Designing a minibinder for a DUF4440 domain-containing protein

The target is a DUF4440 domain-containing protein from Actinomycetota, possibly one domain of a longer chain. The binder is a 65-residue miniprotein.

Target sequence: MTSEHEDFHAIINIAIAYTWALDTKNFDALNDVFAPNATGMLNGVACDSRDAIIARISGSLLRLDFTQHLVGNHQVNITGDTATHRCQLHAQHVKTGTEGGDNFIIGGYYDDVFVRTANGWRIQHRVMQPTWRSDNANVVKK

Starting binder: REKMTEEQLMDLLLPPRTTYRDEDGRLVLSVKMPSEDGSEDEEIIFYLDEEEAELFEDIREAWTV

Modelled complex:
Amino acid sequence: MTSEHEDFHAIINIAIAYTWALDTKNFDALNDVFAPNATGMLNGVACDSRDAIIARISGSLLRLDFTQHLVGNHQVNITGDTATHRCQLHAQHVKTGTEGGDNFIIGGYYDDVFVRTANGWRIQHRVMQPTWRSDNANVVKK
Amino acid sequence: REKMTEEQLMDLLLPPRTTYRDEDGRLVLSVKMPSEDGSEDEEIIFYLDEEEAELFEDIREAWTV
């Protein structure tokens, strides 16, 4: 049985691992971030499986030269083998040569349900919600 | 009404919002705001035409990570 302090750090470390997976385009690592039966609601787009989440993320990011997902202000509430987590997000997107400028910023938050699995804490459900934007949205266009 | 611009659709992605398709398949954006008298939330509804809905979906899918 892990202590609450250990669980708190493990949950935050999973949220951080997500950002490194995205920013290094190591999408296979997302299988160790999300639970096997995870779902998502990413900017109002439902993902009904872990594979669907990964496909949406990879499809969005492979068009870009660089991203930087900075997260912080974590709040975690643990109840047995489940937890809630939320954090703030500042996501830079870069595509060199885009008409209007190379940079686009999305500000917002993640709002998550975590579950304890045999391999540790994993994201069971992720909501990603933009709340503001800045610079050139053409950067992220298909 | 006039067609919504891309900039206006981007602003409608930001909270608060709810999306669904009505009986005719039209994409509906619903925004709930506090009422002026404090009773229950007021719902503001935007009906998107086919071109607006397609653009909104493209924008929404692009902002998913």

The target's site includes a strand segment from Q129 to R133, a turn at N43 and G44, and a helix carrying R56, I57, S60 and L61. Hydrophobic F104, I106 and V140 and positively charged K141 and K142 also contribute. The binder meets this surface mainly with its first helix, the end of its second helix and its tail.

Each round makes substitutions in the binder and compares the result with the reference, the best design so far. All structures and binding effects here come from computation, not experiment.

Round 1. D11→V, L13→D and L14→K alter the first helix. D11 forms a salt bridge with target R133, L13 grazes target N43 and Q129, and L14 rests on target P130, T131 and W132. Predicted binding is weaker, and the starting design remains the reference. No reliable complex emerges. Removing a charge pair while putting lysine on a largely nonpolar patch is a plausible cause, though the effects cannot be separated.

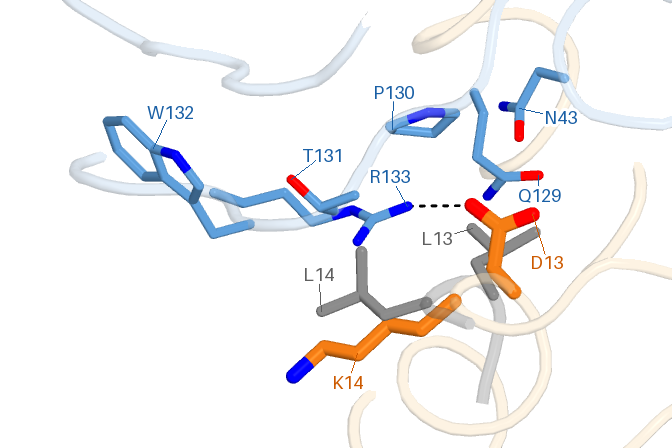
Binder L14→K and L13→D near target N43 and Q129 to R133, with old side chains gray, new ones orange and target residues blue. The close-ups each come from a single predicted structure, whose polar contacts are dashed; the text counts only contacts that most of the models share.

Round 2. L13→I and L14→W revisit the two leucines, while A62→Y replaces an alanine lying against target V140. The variant is predicted to bind more weakly and is dropped. Its placement is again uncertain. Hydrophobic character is largely kept, so the bulk of the two aromatic rings may be the difficulty.

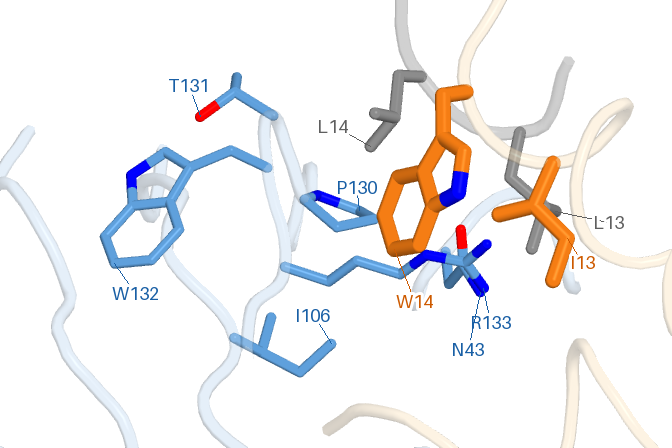
Binder L14→W and L13→I near target N43, I106 and P130 to R133.

Round 3. L13→A shortens the marginal leucine. T64→S removes a methyl group from a tail residue that touches target L42, V45 and R56 and hydrogen-bonds to target S60. Predicted binding is stronger, making this the reference. Of those partners, S64 keeps only L42, but binder V65 gains a backbone hydrogen bond to target Y18 and contact with target R56. Smaller side chains may let their neighbors settle more favorably.

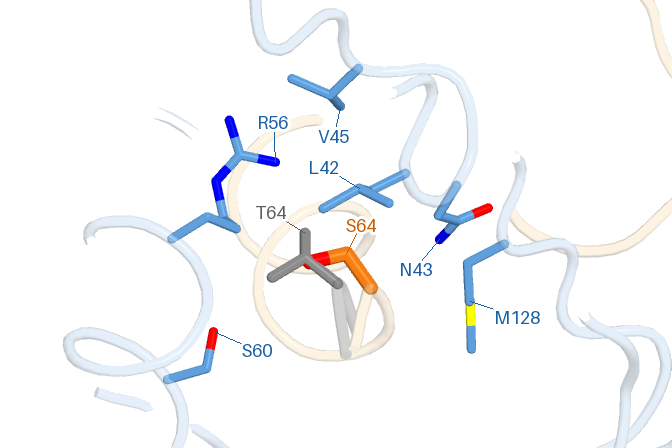
Binder T64→S among target L42, N43, V45, R56, S60 and M128.

Round 4. The substitutions are M10→Q, P15→Y and A62→G. M10 lies against target R133 and A137, P15 against target T131, and A62 against target V140. Predicted binding becomes much stronger, and all three are carried forward. Q10 hydrogen-bonds to R133, while the backbones of binder A13 and Y15 bond to target Q129. G62 makes only glancing contact. Glutamine suits an arginine partner, and replacing proline frees a backbone NH, so both could contribute, although neither is tested alone.

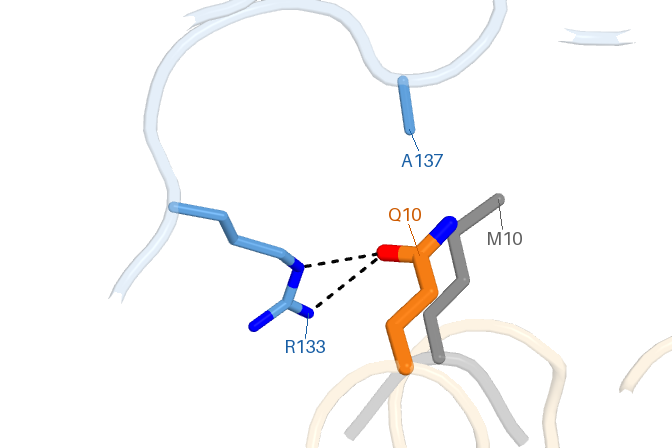
Binder M10→Q beside target R133 and A137.

Round 5. R17→N shortens an arginine that hydrogen-bonds to the side chain and backbone of target N43. W63→M replaces a ring nestled among target F104, I106, P130, R133 and V140. The result is weaker predicted binding, so the reference stands. N17 only brushes target N43 and G44, and M63 retains just I106. Asparagine seems too short for these bonds, and methionine too slender to cover the ring's surface.

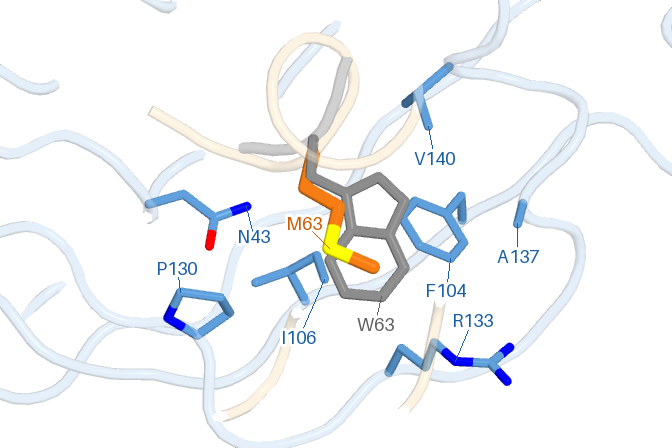
Binder W63→M amid target N43, F104, I106, P130, R133, A137 and V140.

Round 6. R17→N, again at target N43, is combined with L55→Y and E61→L. L55 has no lasting target contact, while E61 pairs with target K142 and bonds through its backbone to target S60. Predicted binding weakens, and the variant is set aside. Y55 reaches target K141, and L61 of the binder leans on target R56, but the K142 salt bridge and the bonds from position 17 disappear. The added packing apparently cannot repay these polar losses.

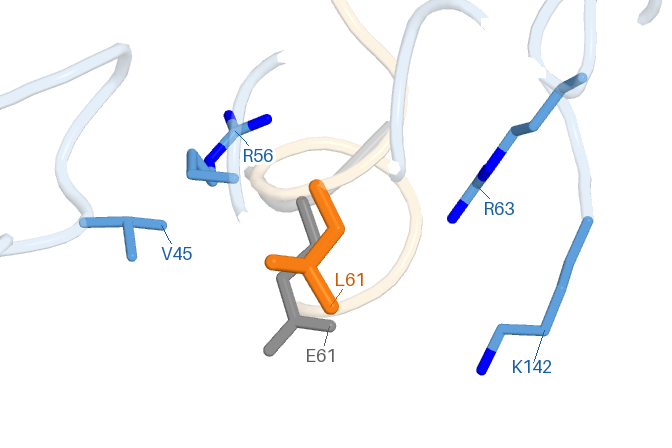
Binder E61→L near target V45, R56, R63 and K142.

Round 7. R17→N and L55→Y now change the N43-binding arginine and the noncontacting leucine with binder E61 left intact. Predicted binding is weaker than for the reference, which is kept. Y55 again meets target K141, and N17 again makes no hydrogen bond to target N43. The previous decline therefore does not require E61→L. The shared asparagine is the likelier cause, though it is never tried alone.

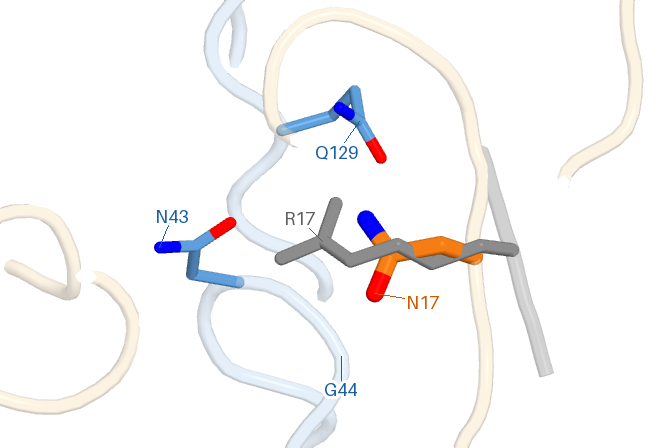
Binder R17→N beside target N43, G44 and Q129.

Round 8. E61→L removes the partner of target K142, and W63→M removes the ring beside target F104 and I106. Together they give much weaker predicted binding and are discarded. The new leucine touches target R56, and M63 reaches F104 and I106 but not target P130, R133 or V140. Binder A13 and Y15 also lose their bonds to target Q129. With binder R17 intact, this suggests that at least one of positions 61 and 63 matters in its own right.

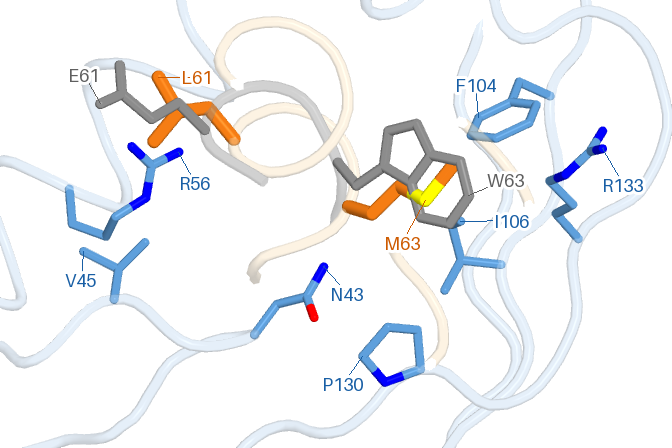
Binder W63→M and E61→L among target N43, V45, R56, F104, I106, P130 and R133.

Round 9. R60→Q changes a residue that hydrogen-bonds to target N43 and G44 and touches target V45. G62→A restores the original alanine where glycine skims target R63 and V140. Predicted binding is stronger, and this design becomes the reference. Q60 keeps the backbone bond to N43 and lies against G44, while A62 regains V140. Alanine favors a helix more than glycine does, and glutamine removes a positive charge near target R56. Either could explain the gain.

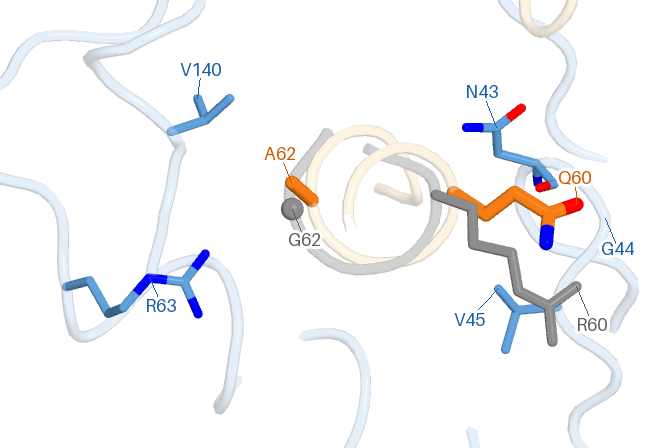
Binder R60→Q and G62→A near target N43, G44, V45, R63 and V140.

Round 10. The substitutions are A13→K, L14→I and Q60→P. The backbones of A13 and Q60 bond to target Q129 and N43, respectively, and L14 covers target P130 to W132. Far weaker predicted binding leaves the reference in place. No dependable arrangement is found. Proline may distort the second helix where it meets the target, but the other changes cannot be excluded.

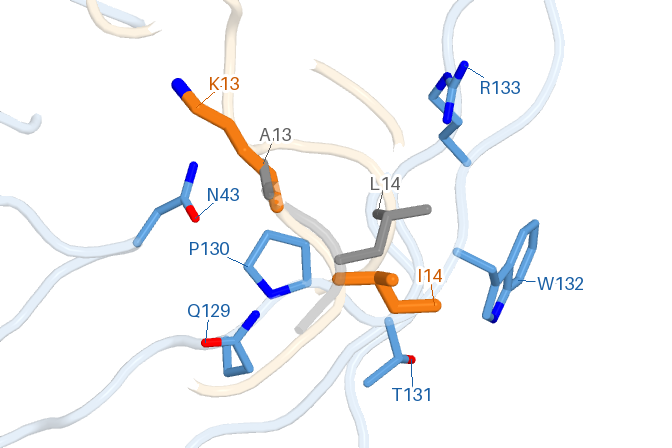
Binder L14→I and A13→K, overlaid on the reference pose, near target N43 and Q129 to R133.

Round 11. E7→D shortens a residue now only fleetingly near target R133. A13→P alters the backbone contact with target Q129, and R17→H replaces a partner of target N43. Predicted binding is essentially unchanged, and the reference is retained. P13 preserves the Q129 bond, and H17 bonds to both the side chain and backbone of N43. Binder T19 gains a backbone bond to target G44, while binder E61 loses its salt bridges. Position 17 may need suitable hydrogen bonding more than arginine itself.

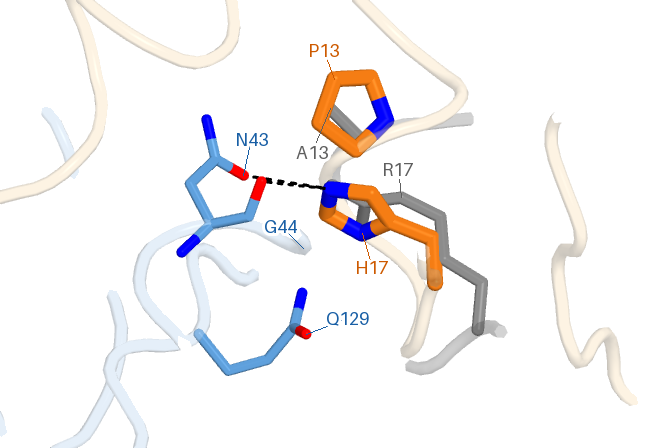
Binder R17→H and A13→P beside target N43, G44 and Q129.

Round 12. E7→Q and I59→L change residues with slight contact to target R133 and N43, respectively, and L14→S changes the leucine on target P130 to W132. The variant is predicted to bind much more weakly and is not kept. S14 hydrogen-bonds to R133 but abandons the leucine's patch, and binder A13 and Y15 lose hold of target Q129. Since Q7 and L59 remain peripheral, lost hydrophobic packing at position 14 is the likeliest explanation.

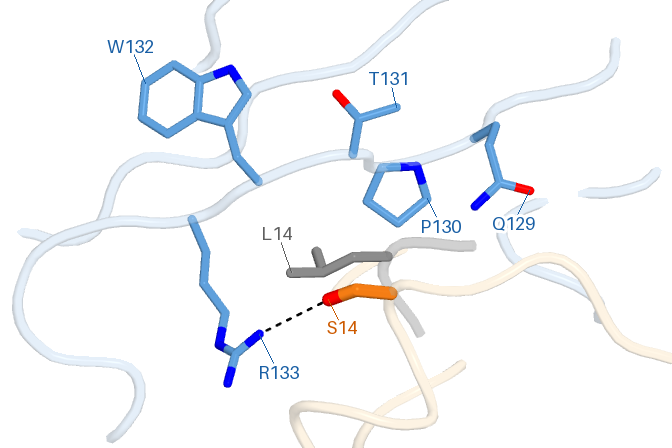
Binder L14→S against target Q129 to R133.

Round 13. L14→F enlarges that same leucine. E61→A trims a glutamate that, in this reference, forms salt bridges with target R56 and K142. Predicted binding is weaker, so neither is adopted. F14 keeps the leucine's contacts and adds target R133, but A61 retains only a backbone bond to target S60, and binder Y15 loses target Q129. The missing negative charge could be responsible, as could a ring that shifts the adjoining backbone.

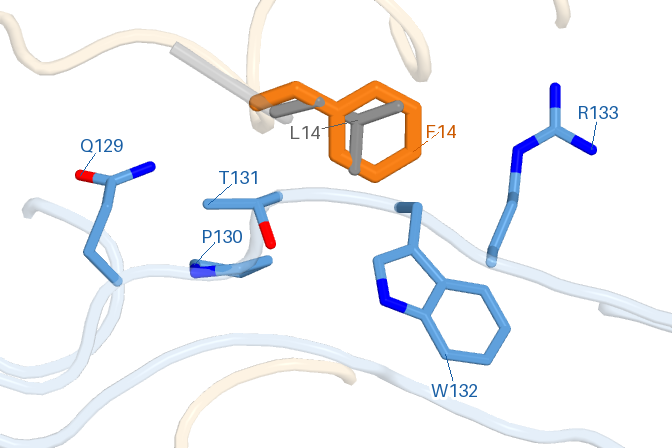
Binder L14→F against target Q129 to R133.

Round 14. A13→D and L14→I act on the contacts with target Q129 to W132. S64→N lengthens a serine that touches target L42 and hydrogen-bonds to target R56. Predicted binding falls to a much weaker level, and the reference holds. D13 trades Q129 for target N43, I14 keeps the leucine's partners, and N64 leaves L42 while bonding to target R56 and S60. These modest rearrangements do not readily explain so large a decline.

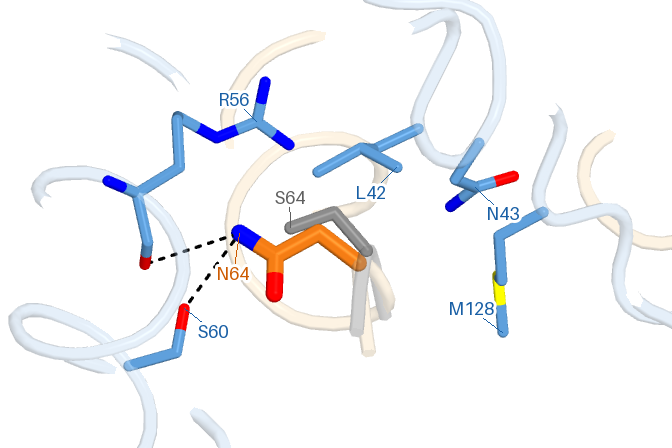
Binder S64→N among target L42, N43, R56, S60 and M128.

Round 15. Q60→N shortens the glutamine at target N43 and G44, and W63→L replaces the ring against target F104, I106 and R133. Predicted binding is far weaker, and both are rejected. N60 finds hydrogen bonds to target N43 and R56, but L63 no longer reaches R133, and binder E61 loses its salt bridge to R56. As with methionine, a smaller hydrophobic side chain seems an incomplete substitute for tryptophan, though N60 may share responsibility.

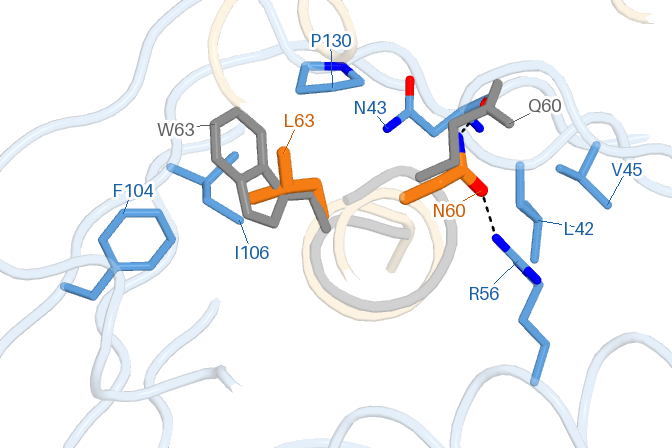
Binder W63→L and Q60→N among target L42, N43, V45, R56, F104, I106 and P130.

Round 16. Q60→L makes the residue at target N43 and G44 nonpolar. V65→I enlarges the terminal valine, which sits among target L22, I57, S60 and L61 and bonds through its backbone to target Y110. Weaker predicted binding means the reference continues. L60 shifts to target V45 and loses the N43 bond. I65 adds a backbone bond to target Y18 but loses L22 and S60. The extra carbon may reseat the tail, or the polar turn may disfavor leucine.

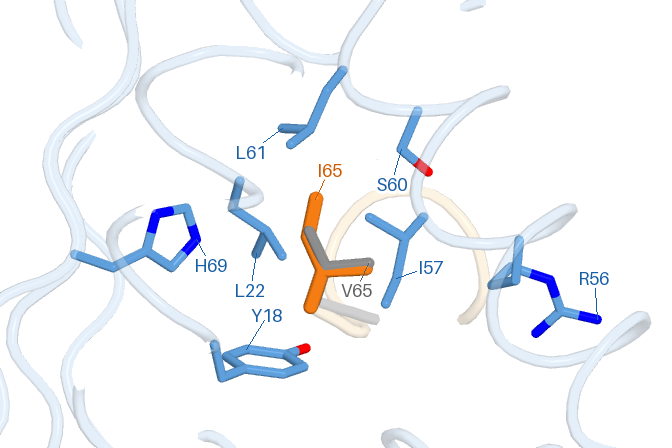
Binder V65→I among target Y18, L22, R56, I57, S60, L61 and H69.

Round 17. E6→Q neutralizes the salt-bridge partner of target K141, E7→F places a ring near target R133, and Q60→W places another at target N43 and G44. The variant has much weaker predicted binding and is dropped. It has no trustworthy position on the target. Crowding at the turn and reduced attraction to this basic surface are both possible causes.

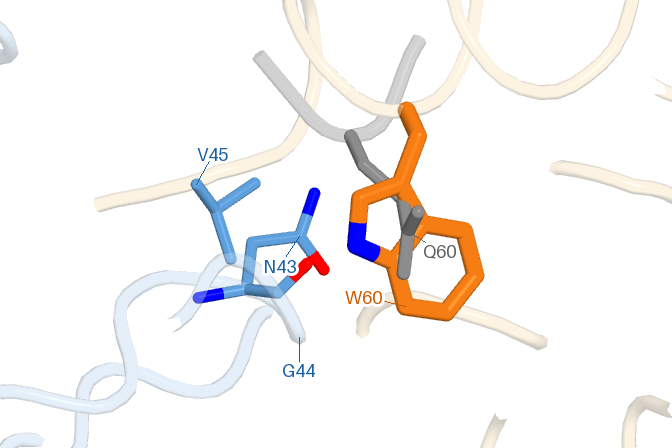
Binder Q60→W, overlaid on the reference pose, beside target N43, G44 and V45.

The best design is the reference from round 9, which carries M10→Q, L13→A, P15→Y, R60→Q and T64→S, with position 62 back at alanine. Its interface is modelled with confidence, and its predicted binding is much stronger than that of the starting design.

Final binder: REKMTEEQLQDLALYPRTTYRDEDGRLVLSVKMPSEDGSEDEEIIFYLDEEEAELFEDIQEAWSV

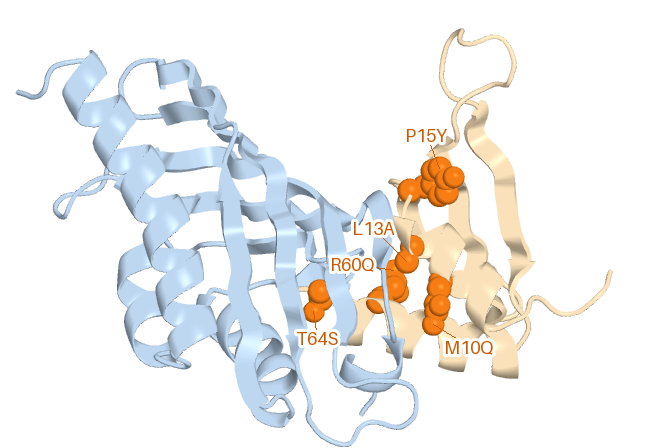
The final complex, with the target pale blue, the binder pale orange and side chains that differ from the start as orange spheres.

Because substitutions always come in groups, preferences at single positions remain inferences. The predictions favor three hydrophobic anchors on the binder: leucine at 14 on target P130 to W132, tryptophan at 63 against target F104, I106 and R133, and valine at 65 among target L22, I57 and L61. No variant replacing any of them matches its reference.

Around these anchors, the predictions favor acidic binder residues facing the target's positive charges: E6 at K141, D11 at R133, and E61 at R56 and K142. Binder Q10 adds a hydrogen bond to target R133, and the binder backbone at 13 and 15 engages target Q129. The turn at target N43 suits arginine or histidine at binder position 17 and glutamine at 60, while small side chains suit binder positions 13, 62 and 64. On this evidence, a design should avoid polar residues at 14, smaller residues at 63, asparagine at 17, nonpolar residues at 61, and proline or bulky hydrophobic residues at 60.